The target is nicotinamide-nucleotide amidase from Gammaproteobacteria.

Target sequence: MLINSKIQQAAQTLGVLLQQRGATVAIAESCTGGAIAAAITAVSGSSAWLELGLVTYSNRFKEQLLNVPTALIAQHGVVSEPVVAQMLLGVCALSSADYGITVSGIAGPGGATAQKPVGTVCFSWGTPSDAIQATQCFQGDRDSVREQAVLFALAGLSQHLKSTG

Starting minibinder sequence: QRVLTPAEQREARRRRLQRWARKAEARIAEIRRQIETAGGEDRQDLEYRLEGFQFFLKMLRKFLAAL

Folding the sequences together gives this model.
């Protein structure tokens, strides 16, 4: 359902890049509900490069599993670049994966704040010491926001790998 | 393009984890220096980031000990 041909291609491309480096990835998702991991596992042979996929849907499990400080969530909101950056440290620590992809967002129809409308999704990609973050505001309904987020998450790590050699 | 043996895979993993541990130690030292001159919200954000790298280093050492 959330795995269209563009997402499938993005997952295949990421797999090639990671395998060329002998590297692995771990995923921590929230608003995408496991669809990033699903897209990756749909690629034949992905067990060689996917270490862990977590759906940390509640703040409690971002705190408990990924060591995201409660006060950080209170200060910046759970949909924020500081939070996804900490999620990346956490998921890489749990898995010992070389790279992480972490995502937190507001897929809607509810959940917007004054500063973060529906469609706001934050991402982190990279290694614990060389990670980047981005924020997007995607258009569309809940399914469309989630679909765009999955594609952006997968393509984003491929772009990061290409830029860092 | 040869397939690594289990022993070679374990050694490659050990070297990777050791490299990340050294990088985490360097980042912790750098963040501590930044905290010394920071105030307010900037200091608070740096302290959270320090905690994150300390947790990461602790887990890397745990994985290394298990190899």
């Amino acid at each position: 359902m959330l795995i269209n041909s563009k997402i499938q291609q993005a997952a295949q491309t990421l797999g090639v890049l990671l395998q060329q480096r002998g590297a692995t990835v771990a995923i921590a998702e929230s608003c995408t509900g496991g669809a990033i991991a699903a897209a990756i596992t749909a690629v034949s042979g992905s067990s060689a490069w996917l270490e862990l996929g977590l759906v940390t849907y509640s703040n409690r499990f971002k705190e408990q599993l990924l060591n995201v400080p409660t006060a950080l969530i209170a200060q910046h909101g759970v949909v924020s670049e500081p939070v996804v950056a900490q999620m990346l440290l956490g998921v890489c620590a749990l898995s010992s994966a070389d790279y992480g992809i972490t995502v937190s967002g507001i897929a809607g129809p509810g959940g917007a704040t004054a500063q973060k409308p529906v469609g706001t999704v934050c991402f982190s990609w990279g290694t614990p010491s060389d990670a980047i973050q981005a924020t997007q505001c995607f258009q569309g309904d809940r399914d469309s926001v989630r679909e765009q987020a999955v594609l952006f998450a997968l393509a984003g790590l491929s772009q990061h790998l290409k830029s860092t050699g | 393009q040869r397939v690594l043996t289990p022993a070679e895979q374990r050694e490659a993993r050990r070297r990777r984890l050791q490299r990340w541990a050294r990088k985490a130690e360097a980042r912790i030292a750098e963040i501590r220096r930044q905290i010394e001159t920071a105030g307010g919200e900037d200091r608070q954000d740096l302290e959270y980031r320090l905690e994150g790298f300390q947790f990461f280093l602790k887990m890397l050492r745990k994985f290394l000990a298990a190899l």

All structures here are predicted, and every binding outcome is computed from them rather than measured.

The first step changes Leu17 to Asp in the binder's first helix and, compared with the starting design, produces looser predicted binding. Leu17 only grazes the target's Ser96, and the variant cannot be placed reliably, so contacts do not explain the loss. Aspartate is a poor helix former, which may contribute. The starting sequence remains the working design.

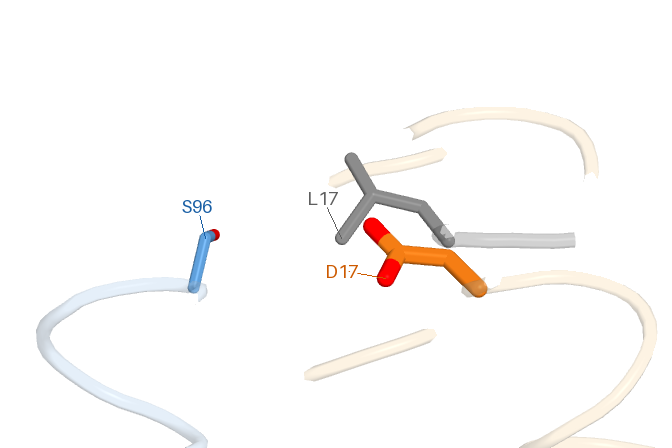
Leu17 to Asp beside the target's Ser96, with the old side chain in gray, the new one in orange and the target in blue. Throughout, dashed lines are the polar contacts of just the one model drawn; the text counts only contacts that most of the models share.

Two replacements come together in the binder's second helix, Gln44 to His and Phe53 to Tyr, and their expected effect on affinity is detrimental. Gln44 lightly touches the target's Gln75, while Phe53 rests against its Leu89, Pro128 and Ser129. With no dependable model of the new complex, neither replacement can be singled out, and both are dropped.

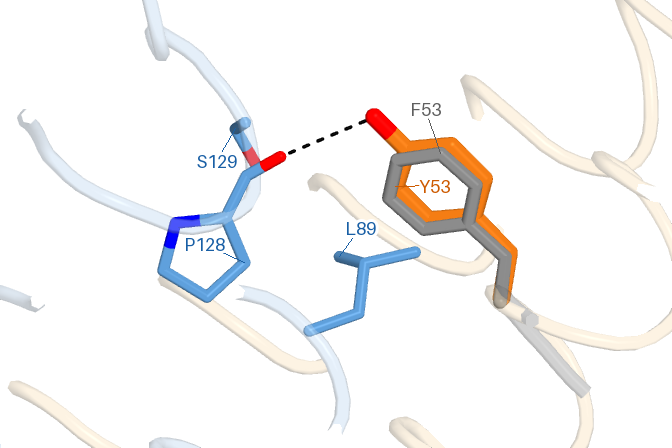
Phe53 to Tyr, with the target's Leu89, Pro128 and Ser129.

Following Asp45 to Glu in the binder, predicted binding is essentially unaltered. The aspartate forms hydrogen bonds to the target's Gln75 and His76. Glutamate offers the same charge on a longer arm, but its placement is too uncertain to say whether those bonds survive. The working design stays as it is.

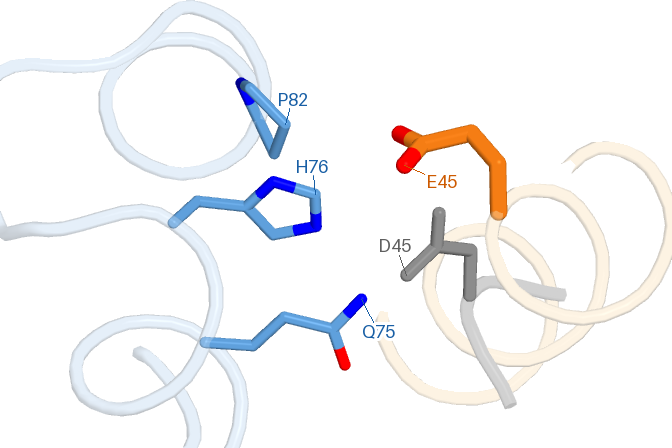
Asp45 to Glu, near the target's Gln75, His76 and Pro82.

Changing the binder's Tyr48 to Asn gives looser modelled binding than the working design. The tyrosine lies against the target's Pro69, Ala71 and Leu72 and makes a backbone hydrogen bond to its Gln86. The variant yields no trustworthy structure, but a small polar amide would probably cover this nonpolar patch less well than an aromatic ring. Tyr48 stays.

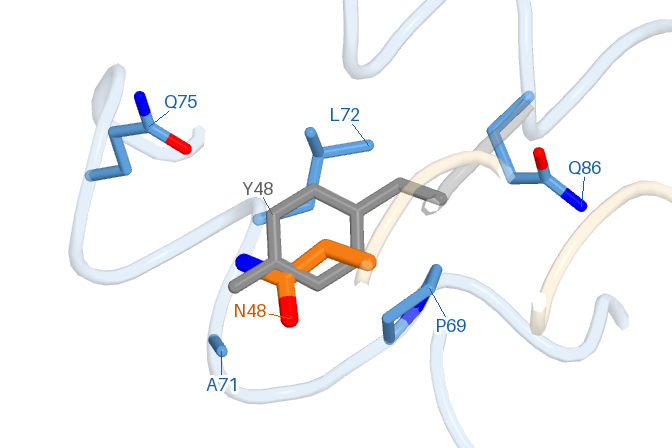
Tyr48 to Asn, among the target's Pro69, Ala71, Leu72, Gln75 and Gln86.

For Arg49 to Met in the binder, no real effect on affinity is expected. Arginine brushes the target's Ala85 and Gln86, and methionine keeps only the light contact with Gln86. Elsewhere, the binder's Arg13 loses its hydrogen bond to the target's Ser96. Neither that bond nor the charge at position 49 seems essential in this setting, and the replacement is not kept.

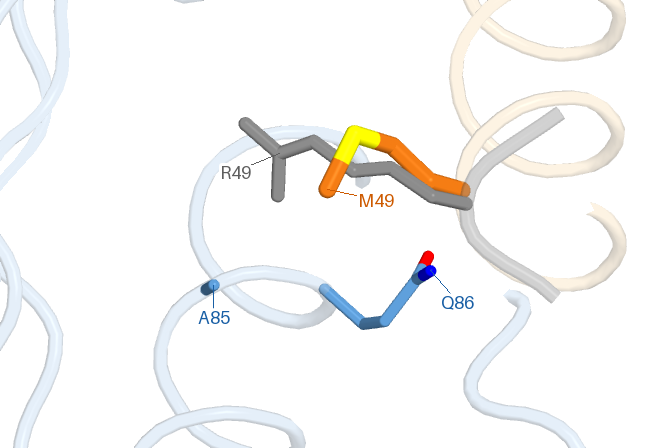
Arg49 to Met, beside the target's Ala85 and Gln86.

After Trp20 to Lys in the binder's first helix, predicted binding is greatly enhanced. Tryptophan leans on the target's Thr127. Lysine instead lies against the target's Asp98, forms a salt bridge with it and donates a hydrogen bond to the backbone of Ser96 in the same loop. The likely reason for the gain is that a flexible, positively charged side chain suits a loop offering a carboxylate and backbone oxygens better than a bulky ring does. Lys20 enters the working design.

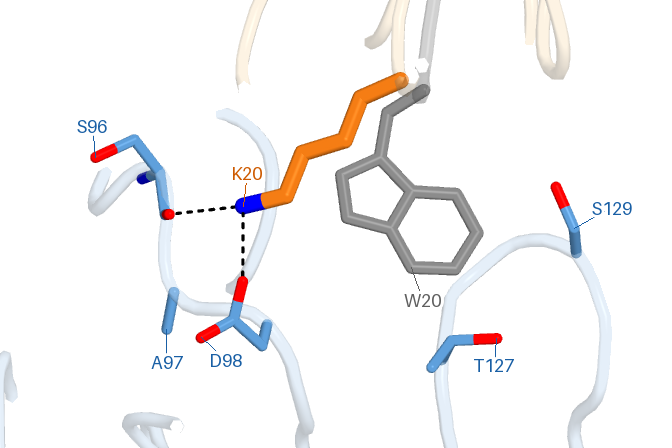
Trp20 to Lys, with the target's Ser96, Ala97, Asp98, Thr127 and Ser129.

Pairing Arg16 to Tyr with Gln44 to Glu in the binder produces much looser predicted binding than the new working design. Arg16 has its own salt bridge to the target's Asp98, whereas Gln44 only skims the target's Gln75. Tyrosine cannot supply the positive charge, which is a plausible cause, though the pairing and an unreliable model leave this unproven. Both replacements are discarded.

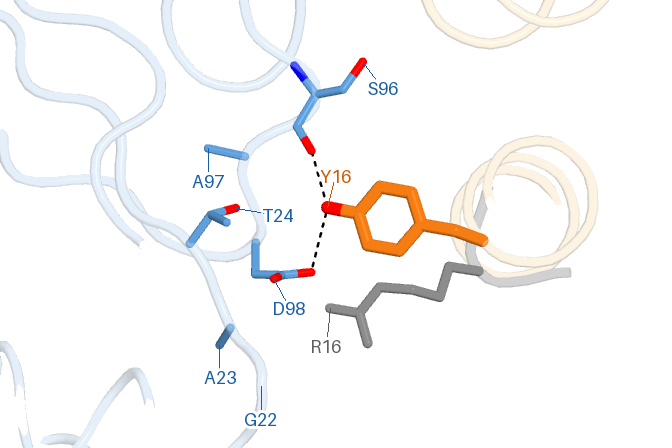
Arg16 to Tyr, with target residues including Gly22, Ser96, Ala97 and Asp98.

Taking the binder's Phe55 to Tyr has no appreciable effect on computed affinity. Either ring sits against the target's Asn67 and Ala93, so the added hydroxyl appears to be tolerated without contributing. The binder's Glu41 and Phe56 gain contacts with the target's Gln75 and Leu89, respectively, a reminder that extra contacts need not improve a prediction. Phe55 is retained.

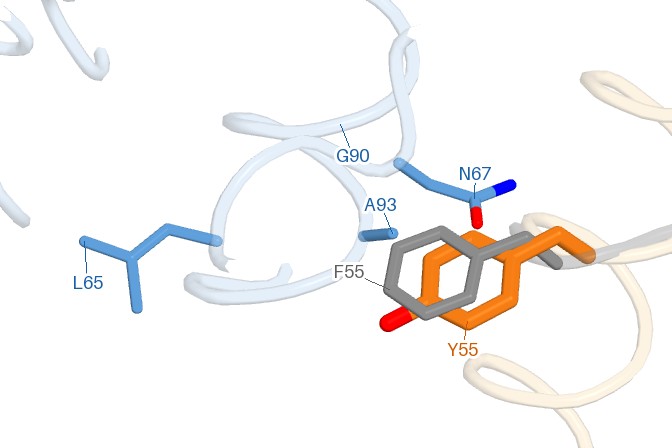
Phe55 to Tyr, among the target's Leu65, Asn67, Gly90 and Ala93.

Following Asp45 to Ser and Tyr48 to Leu together in the binder, modelled binding is sharply reduced. Serine gives up the aspartate's hydrogen bond to the target's His76 and scarcely reaches its Gln75. Leucine still covers the target's Pro69, Ala71 and Leu72, but the backbone hydrogen bond to Gln86 is gone. Each position loses a polar interaction, so either or both could be responsible. Neither replacement is carried forward.

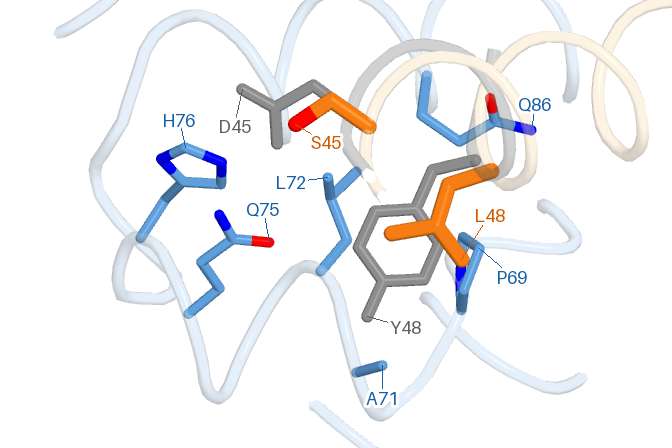
Tyr48 to Leu and Asp45 to Ser, with the target's Pro69, Ala71, Leu72, Gln75, His76 and Gln86.

Phe53 to Asp in the binder, set against the working design, gives looser predicted binding. The ring presses on the target's Leu89 and Pro128, while aspartate keeps just a glancing contact with Leu89. A short, charged group is probably a poor match for these nonpolar neighbours. Elsewhere the binder's Arg27 and Gln44 gain interactions, and its Asp45 loses the bond to the target's His76. Phe53 stays.

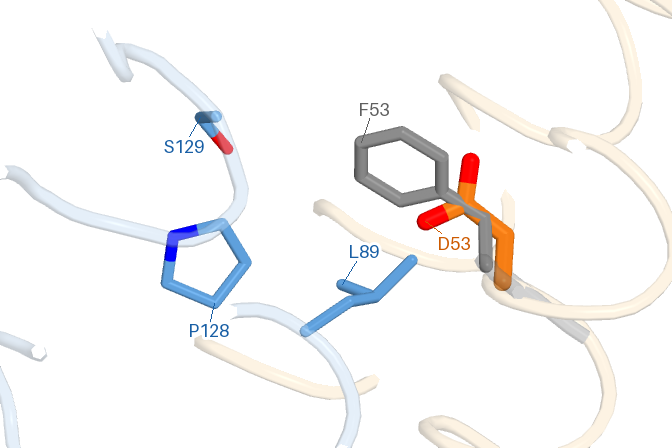
Phe53 to Asp, beside the target's Leu89, Pro128 and Ser129.

The next step takes the binder's Phe55 to Ala, and the expected effect on affinity is strongly detrimental. Where the ring spans the target's Asn67 and Ala93, a methyl group hardly reaches Asn67. Since tyrosine serves about as well as phenylalanine, this site appears to need a large side chain to cover it. The working design keeps its ring.

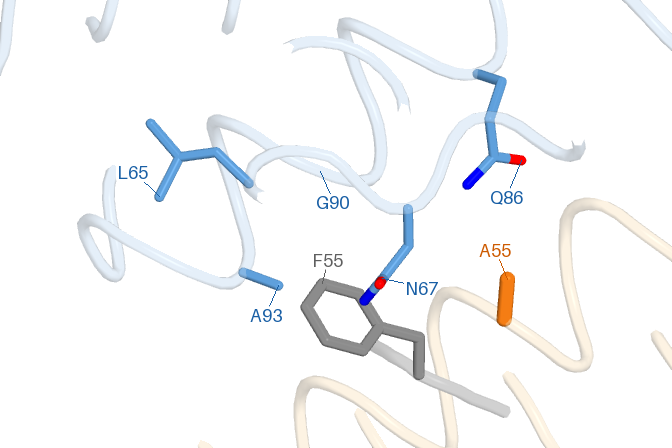
Phe55 to Ala, with the target's Leu65, Asn67, Gln86, Gly90 and Ala93.

With Gln44 to Met and Glu51 to Gln in the binder, computed binding is about the same. Before and after, position 44 makes only slight contact with the target's Gln75, as does position 51 with its Asn67 and Pro69. Both seem to lie at the rim of the interface, where changes in chemistry are often absorbed. The pair is set aside.

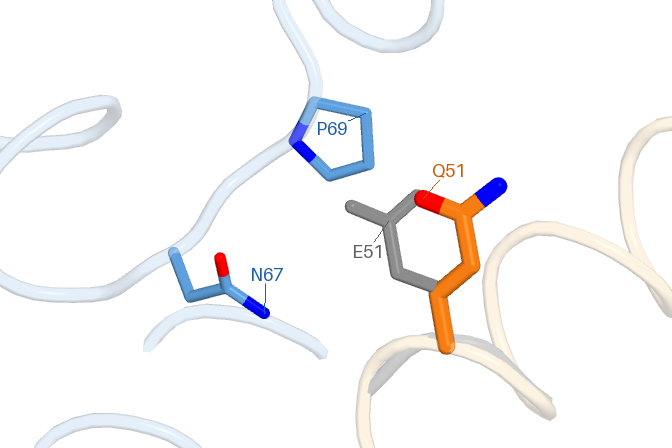
Glu51 to Gln, near the target's Asn67 and Pro69.

Changing the binder's Phe53 to His produces predicted binding equivalent to that of the working design. Histidine stays against the target's Leu89 but loses the close contact with Pro128. Read alongside the aspartate result, this suggests that a ring reaching Leu89 can suffice even when it is somewhat polar. With nothing gained, Phe53 remains.

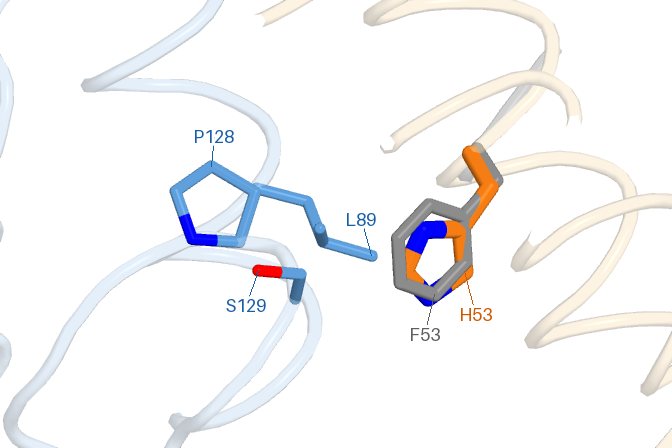
Phe53 to His, with the target's Leu89, Pro128 and Ser129.

For Asp45 to Tyr in the binder, the predicted effect on affinity is beneficial. The hydrogen bond to the target's His76 gives way to packing against its Leu72 and Pro82, and the binder's Arg49 gains a hydrogen bond to the target's Gln86. The ring probably uses nonpolar surface that an acidic side chain cannot cover well, which would also fit glutamate's lack of effect. Tyr45 joins Lys20 in the working design.

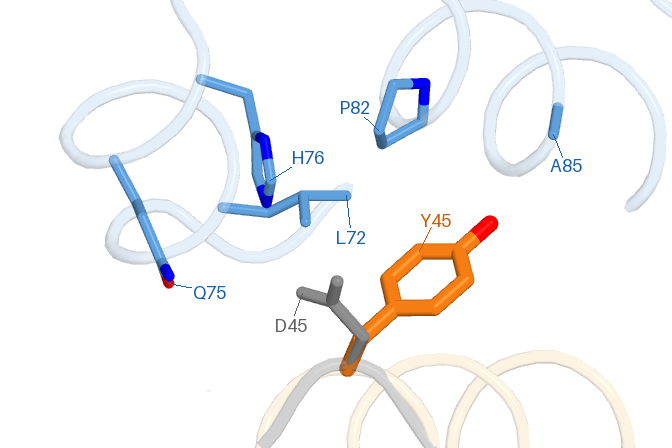
Asp45 to Tyr, among the target's Leu72, Gln75, His76, Pro82 and Ala85.

Following Tyr48 to Thr in the binder, modelled binding is reduced. Threonine meets the target's Pro69, Leu72 and Gln86, but loses both the contact with Ala71 and the backbone hydrogen bond to Gln86. Every variant with a smaller residue here fares worse, suggesting that tyrosine's reach matters, although leucine appears only as part of a pair. Tyr48 is kept.

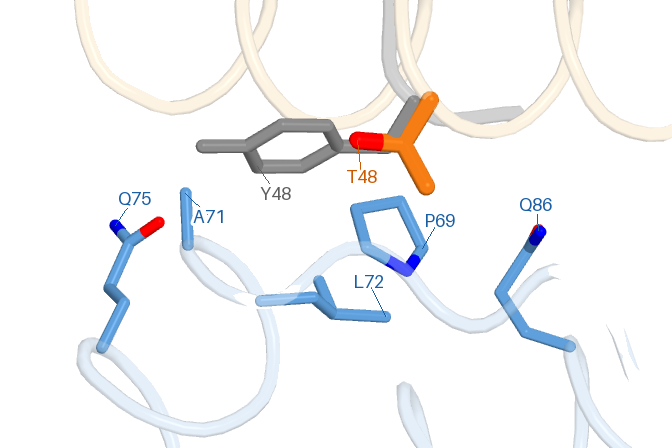
Tyr48 to Thr, with the target's Pro69, Ala71, Leu72, Gln75 and Gln86.

Phe56 to Ser in the binder gives predicted binding on a par with the working design. Phenylalanine nestles against the target's Cys92, Ala93 and Pro128, whereas serine merely grazes its Leu89 and Ala93. Meanwhile the binder's Phe55 and Met59 pick up contacts with the target's Gly90 and Leu94, respectively, which may offset the loss. The ring seems dispensable, but serine is not adopted.

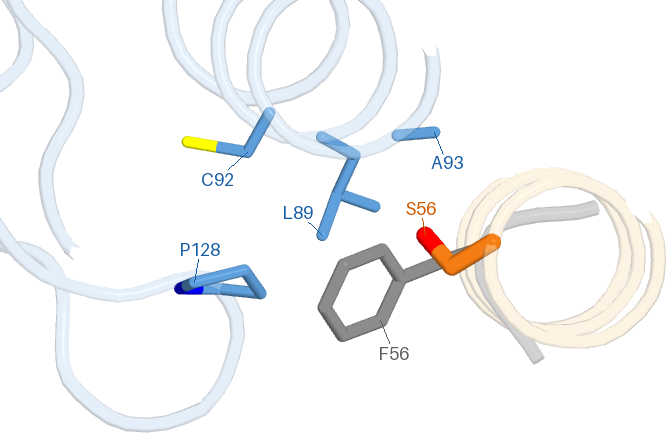
Phe56 to Ser, beside the target's Leu89, Cys92, Ala93 and Pro128.

Combining Glu51 to Gln with Phe56 to Leu in the binder has a beneficial effect on computed affinity. Position 51 still just brushes the target's Asn67 and Pro69, and leucine holds the target's Ala93 and Pro128 while releasing Cys92. The binder's Phe55 and Phe63 gain contacts with the target's Gly90 and Ser95, respectively, and its Phe53 loses one with Ser129. A smaller nonpolar residue may let the helix settle more favorably, but neither replacement is tested alone, so the credit belongs to the pair. Both enter the working design.

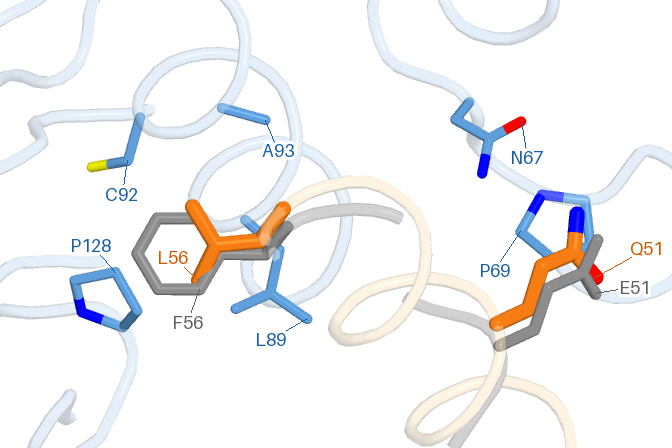
Phe56 to Leu and Glu51 to Gln, with the target's Asn67, Pro69, Leu89, Cys92, Ala93 and Pro128.

After Glu41 to Asn in the binder, predicted binding is effectively unchanged. Both side chains make only marginal contact with the target's Gln75. The binder's Gln44 loses its hydrogen bond to that same residue at no evident cost, suggesting that this edge of the interface contributes little. Glu41 stays.

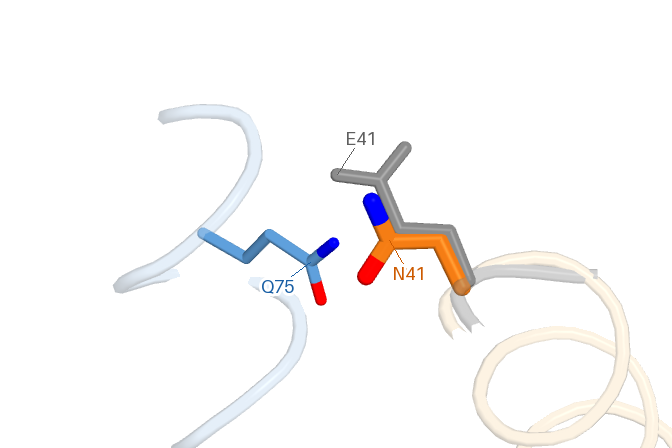
Glu41 to Asn, near the target's Gln75.

The best design overall carries Trp20 to Lys, Asp45 to Tyr, Glu51 to Gln and Phe56 to Leu. Its interface is modelled with confidence, and it is predicted to bind far more tightly than the starting design.

Final minibinder sequence: QRVLTPAEQREARRRRLQRKARKAEARIAEIRRQIETAGGEDRQYLEYRLQGFQFLLKMLRKFLAAL

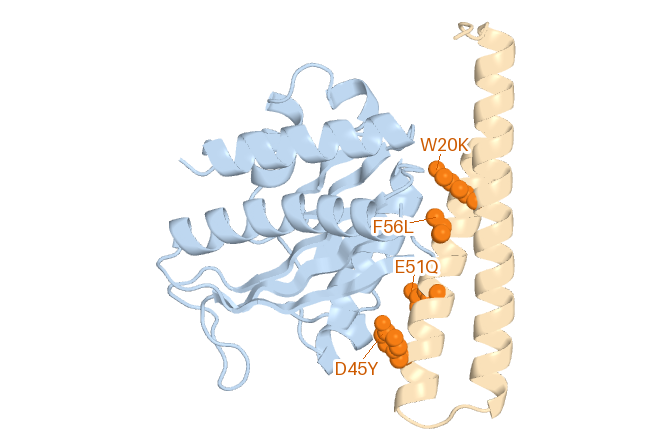
The whole final complex, with the target in pale blue, the binder in pale orange and the side chains that differ from the start as orange spheres.

Against this target, the predictions favor positive charge on the binder's first helix, facing the target loop that holds Ser96 and Asp98. Lysine at binder position 20 is much preferred to tryptophan, and arginine at 16 looks worth preserving, though that evidence comes from a paired replacement.

Along the binder's second helix, they favor broad aromatic and nonpolar coverage. Tyr45 covers the target's Leu72 and Pro82, and Tyr48 covers its Pro69, Ala71 and Leu72. Binder position 55 does well with phenylalanine or tyrosine over the target's Asn67 and Ala93, and position 53 with phenylalanine or histidine against its Leu89. Binder position 56 needs no ring, and leucine there is favored in company with glutamine at 51. The binder's Arg49, Met59 and Phe63 extend the modelled contact surface, although the latter two are never varied, while its positions 41 and 44 appear peripheral.

The predictions argue against shrinking binder positions 48 or 55, and against placing aspartate at 17 or 53. They also disfavor three binder pairings whose members cannot be judged separately: His44 with Tyr53, Tyr16 with Glu44, and Ser45 with Leu48.